Designing a minibinder against a Cro/CI family transcriptional regulator

An arginine flanked by glycines sits in a loop of our target, a Cro/CI family transcriptional regulator. Nearby helices add a leucine, a proline and several small side chains to the binding site, along with more charged residues.

The target sequence is MTLSDYIKEQGRGGLTALARKIGAHAPDLSRWAAGDRPVPVERCVAIEAATGGAVSRIDLKPVDWQQIWPELKNKKEAA

The starting design, a helical minibinder of 78 residues, is SEEELVEEVFEFMEEFLELYAEEHGLLYSEVLENEEFQKELKKVVKNFFDLEGVDDEEFNEKIYEKAMELLYEKYKNQ

All structures here come from a model, and every effect on binding is predicted by scoring those structures rather than measured.

At the start, the binder meets the target with two helices. On helix 1, Glu8 pairs with the loop arginine, target Arg12, while binder Phe12, Glu15, Phe16 and Leu19 gather around target Pro27. Helix 3 contributes Val44, Asn47, Phe48, Asp50, Leu51 and Glu52. Each candidate carries one or two binder mutations and is compared with the design it is made from, the best so far, called the working design.

1. What does reversing a charge on helix 1 with E18R do? The candidate scores about level with the starting design. Neither the glutamate nor the arginine keeps a steady contact with the target, which probably explains the tolerance. Binder Val44 loses its contact with target Pro27 at no evident cost, and the mutation is not kept.

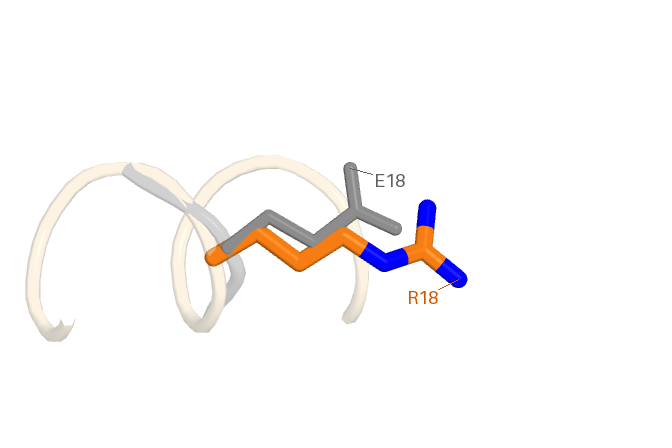
E18R is shown with the old side chain in gray and the new one in orange; target residues, blue in these close-ups, are too distant to be drawn here. Only one of the repeated predictions is pictured each time, with dashes for its possible hydrogen bonds; the text goes by what most predictions agree on, which may be fewer bonds.

2. Does it matter if Y20F takes the hydroxyl off a tyrosine in helix 1? Predicted binding is essentially unchanged. The ring has no lasting contact with the target in either form, so the hydroxyl has no partner there to lose. The starting design remains the working design.

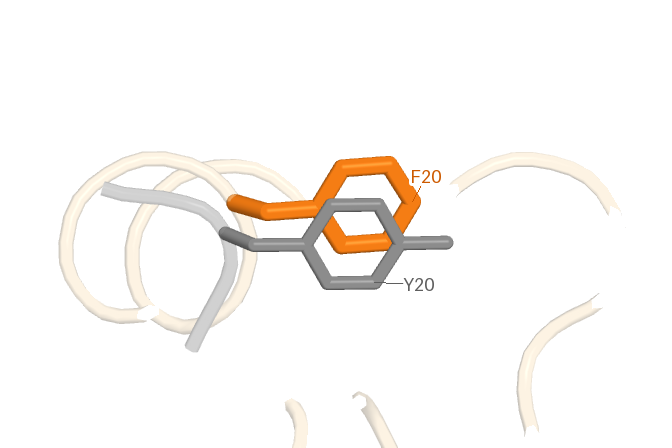
Y20F is shown with no target residue near enough to draw.

3. How does the binder fare when L51V shortens a hydrophobic side chain on helix 3? It is predicted to bind worse. Binder Leu51 nestles among target Ser4, Ile7, Lys8, Leu15, Ser30 and Ala33, whereas valine reaches only Ile7 and probably leaves the pocket underfilled. A new hydrogen bond from the backbone of binder Val44 to target Ser30 does not make up the difference, and leucine stays.

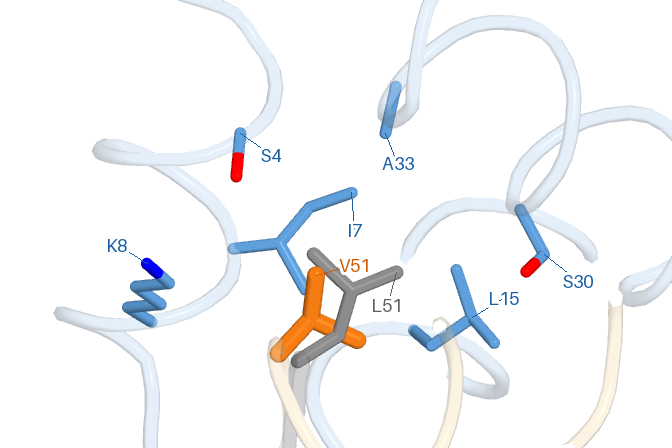
L51V is shown among target Ser4, Ile7, Lys8, Leu15, Ser30 and Ala33.

4. What about threonine at the same position, L51T? This candidate scores far below the working design and is dropped. Like valine, threonine reaches only target Ile7. Binder Asp50 also loses its salt bridge to target Lys8, and binder Val44 again leaves target Pro27. Threonine and valine have similar shapes, so the larger penalty suggests that a hydroxyl in this greasy pocket adds to the cost of a poor fit.

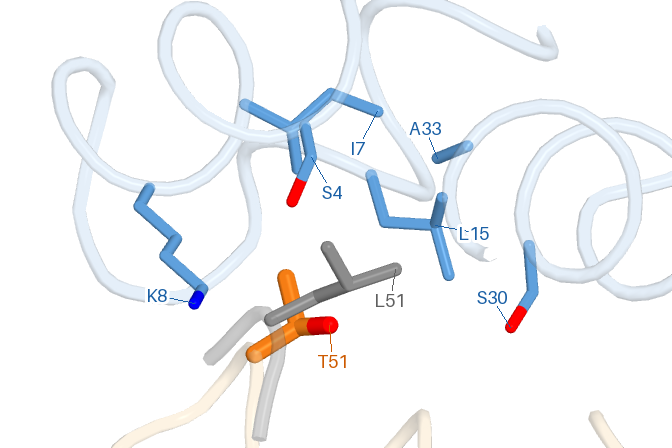
L51T is shown with target Ser4, Ile7, Lys8, Leu15, Ser30 and Ala33.

5. What happens when V54L lengthens a side chain in the loop after helix 3? The modelled interaction gets stronger. Valine only grazes target Arg12, but leucine rests against it. An arginine has a stretch of hydrocarbon below its charged tip, and covering some of that surface plausibly accounts for the gain, even though binder Leu19 loses touch with target Pro27. V54L joins the working design.

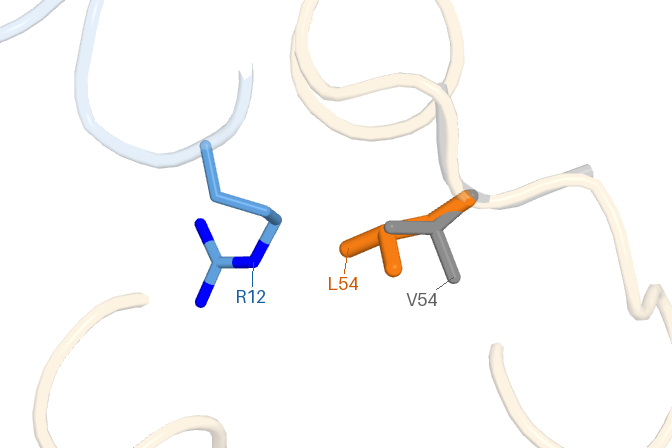
V54L is shown beside target Arg12.

6. How does a leucine near the same arginine do when E8L places it on helix 1? It underperforms in silico by a wide margin. Binder Glu8 forms a salt bridge with target Arg12, while leucine merely brushes target Thr16. The losses spread: binder Glu52 gives up its salt bridge to that arginine and its hydrogen bond to the backbone of target Leu15, and binder Leu54 no longer lies against the arginine. Glu8 may hold the arginine in place for these other partners, and it is retained.

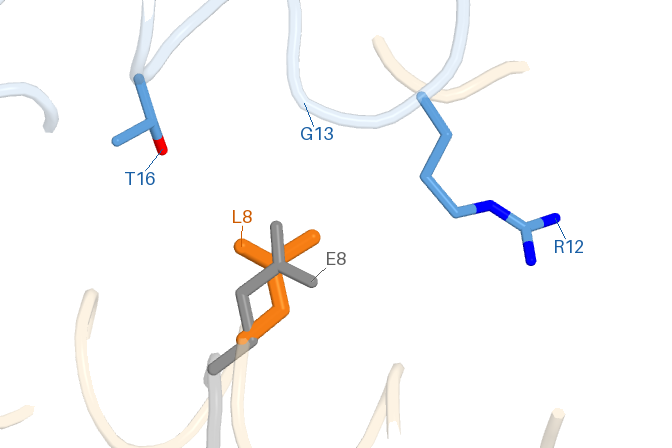
E8L is shown with target Arg12, Gly13 and Thr16.

7. What comes of pairing F12Y on helix 1 with I63V on helix 4? The pair scores below the working design and is set aside. Binder Phe12 lies against target Ala26, Pro27 and Ser30. Tyrosine keeps the first two, touches target Leu15 and hydrogen bonds to the serine, while binder position 63 stays out of the interface. Elsewhere, binder Val44 meets target Arg31, and binder Glu23 comes close to the like charge of target Asp28. That repulsion could contribute, but this candidate cannot separate the two mutations.

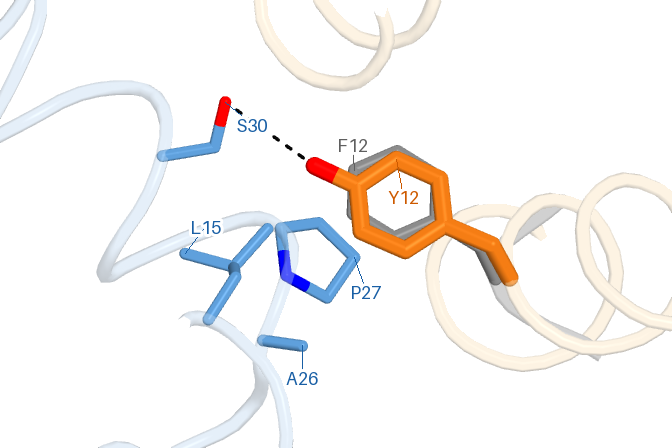
F12Y is shown with target Leu15, Ala26, Pro27 and Ser30.

8. And if F12Y comes with E36Q on helix 3 instead? Predicted binding is again worse, so neither is kept. The tyrosine makes the same contacts as before, and binder position 36 has no steady partner on the target. Binder Lys43 gains a salt bridge to target Asp36, and binder Val44 again meets target Arg31. F12Y is not tested alone, but it is the common suspect. Partly burying a hydroxyl may cost more in lost contact with water than its hydrogen bond repays.

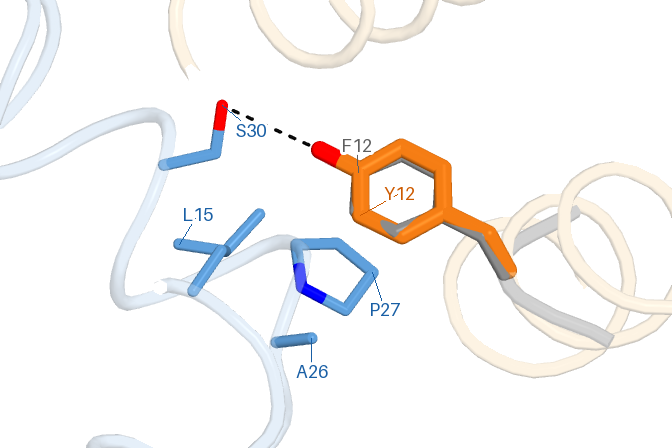
F12Y in this candidate is shown beside target Leu15, Ala26, Pro27 and Ser30.

9. What if F12R adds a positive charge while E52Q removes a negative one? The candidate scores far below the working design and is discarded. The model cannot place it reliably on the target, so there are no new contacts to read. The mutations replace both the ring lying on target Ala26, Pro27 and Ser30 and the carboxylate that engages target Arg12 and the nearby backbone. Either or both could be responsible.

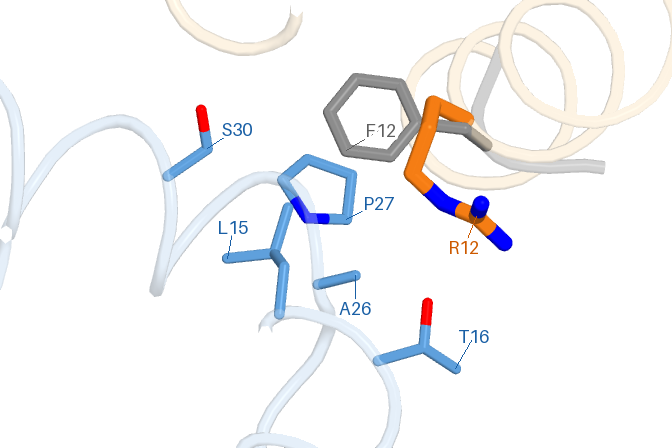
F12R is shown with target Leu15, Thr16, Ala26, Pro27 and Ser30.

10. How do V31A on helix 2 and N47T on helix 3 fare together? They outperform the working design in silico. Binder position 31 has no steady target contact before or after. Binder Asn47 hydrogen bonds to the side chain and backbone of target Ser30 and touches target Ala34, whereas threonine simply sits against the serine. Meanwhile, binder Glu52 gains a hydrogen bond to the backbone of target Gly14. The binder may settle more snugly against the target's loop, though neither mutation can take the credit alone. Both are carried forward with V54L.

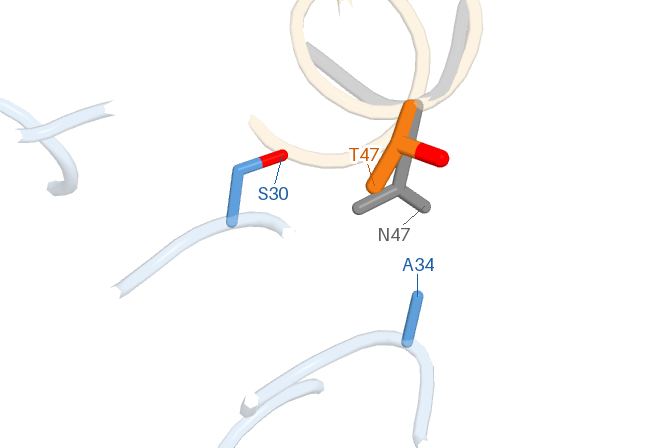
N47T is shown next to target Ser30 and Ala34.

11. Does neutralizing a charge on helix 4 with E61Q make a difference? The modelled interaction holds about steady, and the working design is unchanged. Neither side chain engages the target. The hydrogen bond from binder Glu52 to target Gly14 disappears, which suggests that this bond alone does not explain the previous gain.

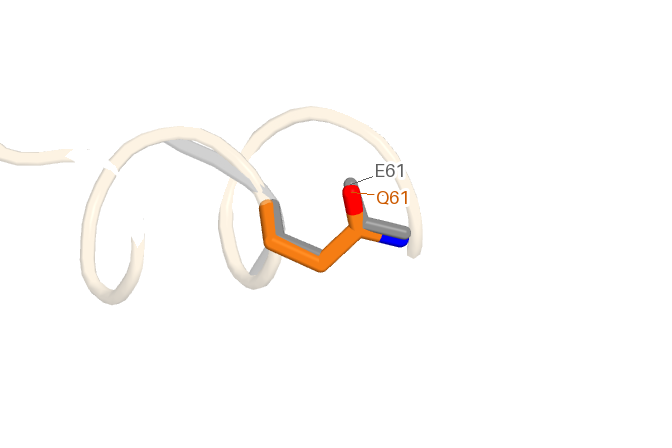
E61Q is shown with no target residue within drawing range.

12. What does E18R do in the updated working design? It scores about the same once more and is left out. Binder Glu18 now skims target His25, and arginine makes no lasting contact. Hydrogen bonds from binder Glu15 and Glu52 to the backbones of target Ala26 and Gly14, respectively, drop away, as does the contact of binder Val44 with target Pro27. Some modelled contacts can evidently come and go with little consequence.

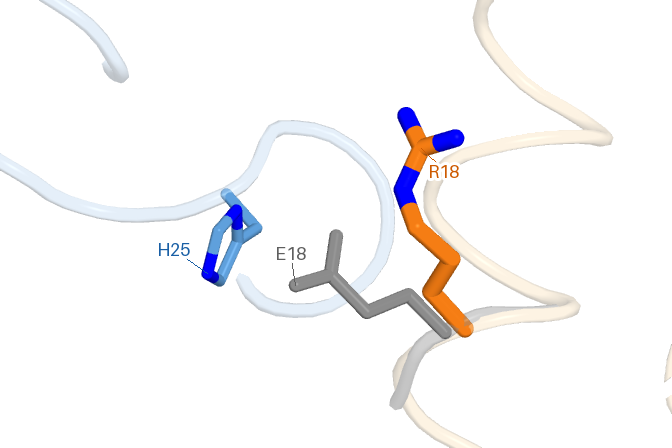
E18R is shown near target His25.

13. What follows from trimming a long side chain on helix 4 with M68A? The candidate is predicted to bind about as well as the working design. Neither methionine nor alanine has a steady hold on the target, and the other contacts are unaltered. Methionine stays.

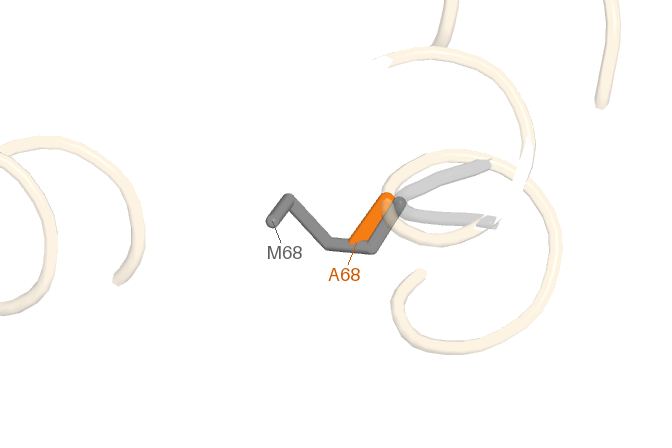
M68A is shown without target residues, none being close enough.

14. How does the binder respond to Y28N on helix 2 with V45T on helix 3? The modelled interaction gets weaker, and the pair is dropped. Neither position has a steady target contact in either form. The only loss is between binder Val44 and target Pro27, which other candidates tolerate, so the contacts do not explain the result. Less hydrophobic side chains might disturb the binder's own packing.

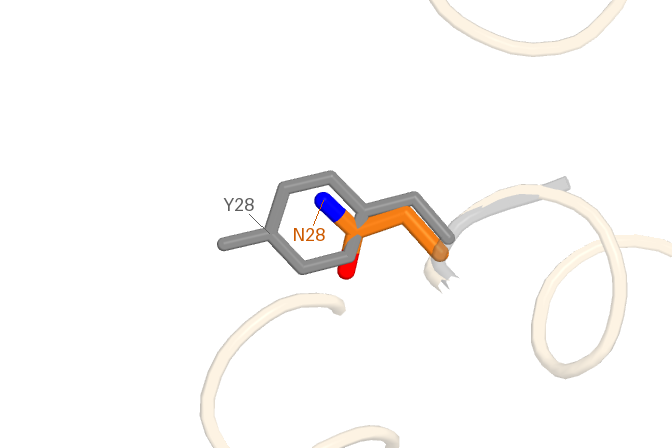
Y28N is shown with no target residue close enough to appear.

15. What is the effect of an aromatic ring near the end of helix 3, E52F? Predicted binding is far worse. Binder Glu52 forms a salt bridge with target Arg12 and hydrogen bonds to the backbone of target Gly13, Gly14 and Leu15. Backbone NH groups at the start of a helix, as here, are natural partners for a carboxylate. Phenylalanine touches target Ile7, Gly11, Arg12 and Leu15 but cannot make those polar bonds, the likely reason for the drop. Binder Phe16 also leaves target Arg31, and binder Glu23 and Asp50 lose their salt bridges to target Arg37 and Lys8. The glutamate is retained.

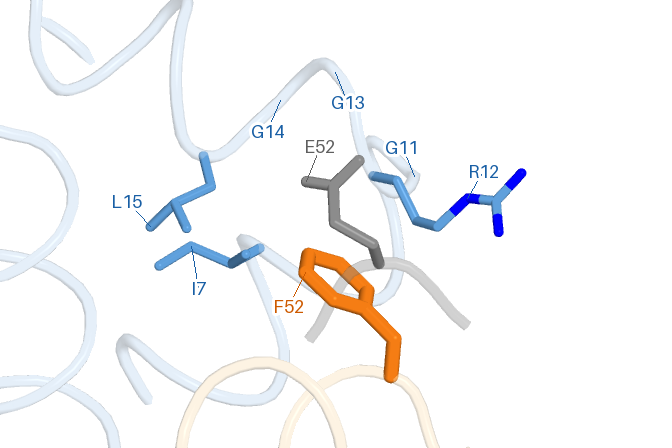
E52F is shown among target Ile7, Gly11, Arg12, Gly13, Gly14 and Leu15.

16. What happens when F16M swaps one hydrophobic side chain for another on helix 1? The candidate underperforms in silico. Both residues lie against target Pro27 and Arg31, so the partners alone offer no explanation. A flat, rigid ring may fit against proline and arginine better than a flexible chain does. Binder Phe16 stays.

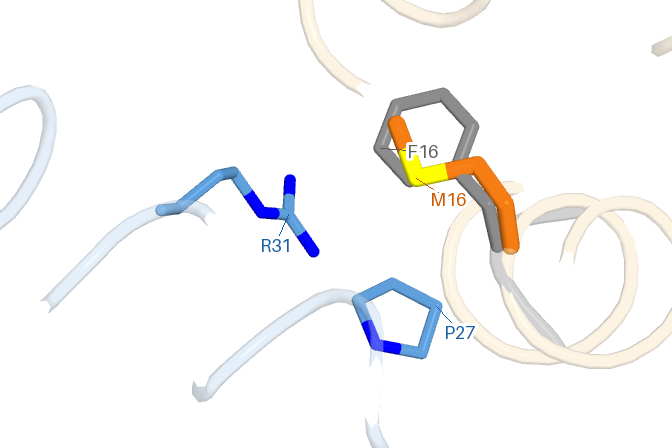
F16M is shown against target Pro27 and Arg31.

17. Where do two polar substitutions, L19H on helix 1 and L51N on helix 3, leave the binder? It scores far below the working design, and neither is kept. Beforehand, binder Leu19 touches target His25 and binder Leu51 fills the pocket around target Ile7 and Leu15. Afterward, no trustworthy arrangement of the complex emerges. A penalty for asparagine in that pocket would agree with the threonine result, but the histidine's share is unknown.

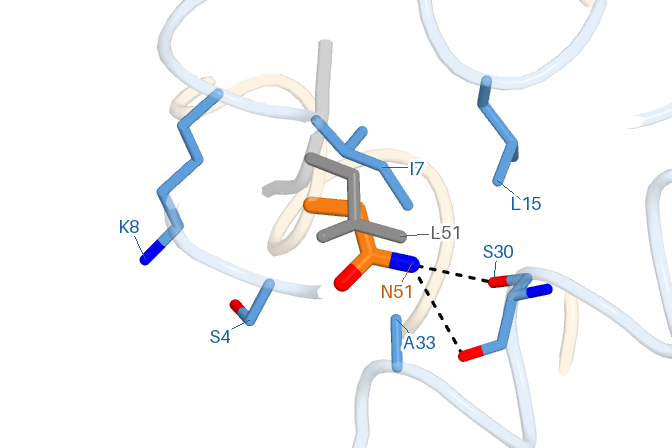
L51N is shown with target Ser4, Ile7, Lys8, Leu15, Ser30 and Ala33.

18. Does a charge reversal on helix 4, E57K, shift the prediction? The candidate scores on a par with the working design, which stays as it is. Neither glutamate nor lysine finds a steady partner on the target. The bond from binder Glu52 to target Gly14 again vanishes without an evident penalty.

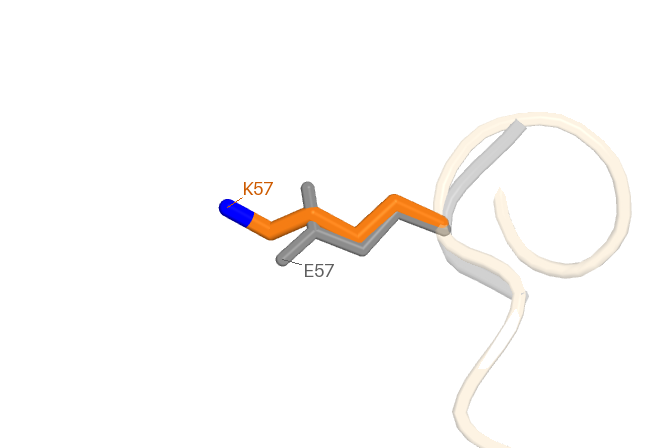
E57K is shown with no target residue near enough to include.

19. What results when E23I puts a hydrophobic residue near the end of helix 1? The modelled interaction weakens, and the mutation is not adopted. Binder Glu23 forms a salt bridge with target Arg37, while isoleucine makes no lasting contact. Hydrogen bonds from binder Glu15 to target His25 and from binder Glu52 to target Gly14 also go. The missing charge pair is the most direct explanation, though these other shifts may contribute.

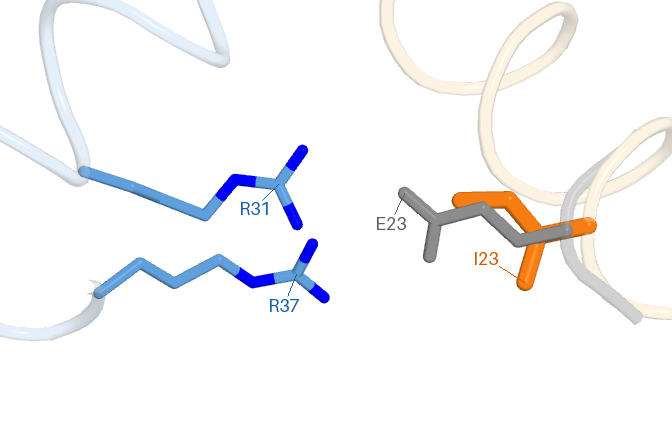
E23I is shown with target Arg31 and Arg37.

The best design overall is candidate 10, which carries V31A, N47T and V54L. It scores far above the starting design, and its interface is predicted with confidence.

Its sequence is SEEELVEEVFEFMEEFLELYAEEHGLLYSEALENEEFQKELKKVVKTFFDLEGLDDEEFNEKIYEKAMELLYEKYKNQ

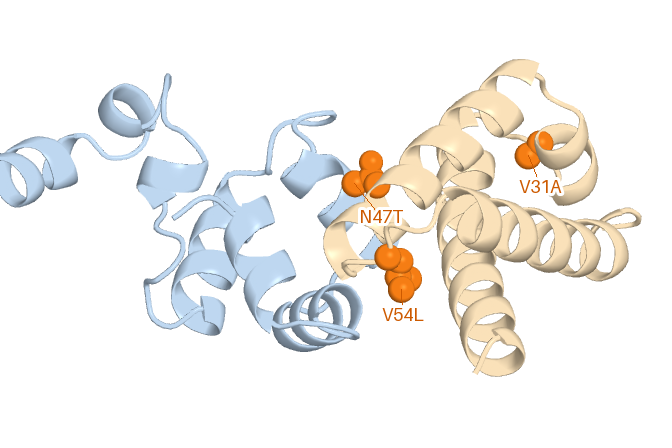
The final complex is shown with the target in pale blue, the binder in pale orange and the side chains that differ from the start as orange spheres.

Against this target, the predictions favor a binder that surrounds target Arg12. Binder Glu8 and Glu52 supply negative charges, with Glu52 also bonding to the adjoining target backbone, and binder Leu54 supplies a hydrophobic side chain long enough to lie against the arginine. A further acid, binder Glu23, is favored opposite target Arg37.

For the nonpolar part of the site, the predictions favor leucine at binder position 51, filling the pocket by target Ile7 and Leu15, and phenylalanines at binder positions 12 and 16 around target Pro27. Binder Thr47, against target Ser30, is favored in combination with binder Ala31.

The changes to avoid, by the same predictions, are hydrophobic replacements for the binder's glutamates at 8, 23 and 52, shorter or polar residues at 51, methionine at 16, and probably polar or charged groups at 12. The single mutations tried at binder positions 18, 20, 57, 61 and 68, which have little or no contact with the target, leave predicted binding about where it is.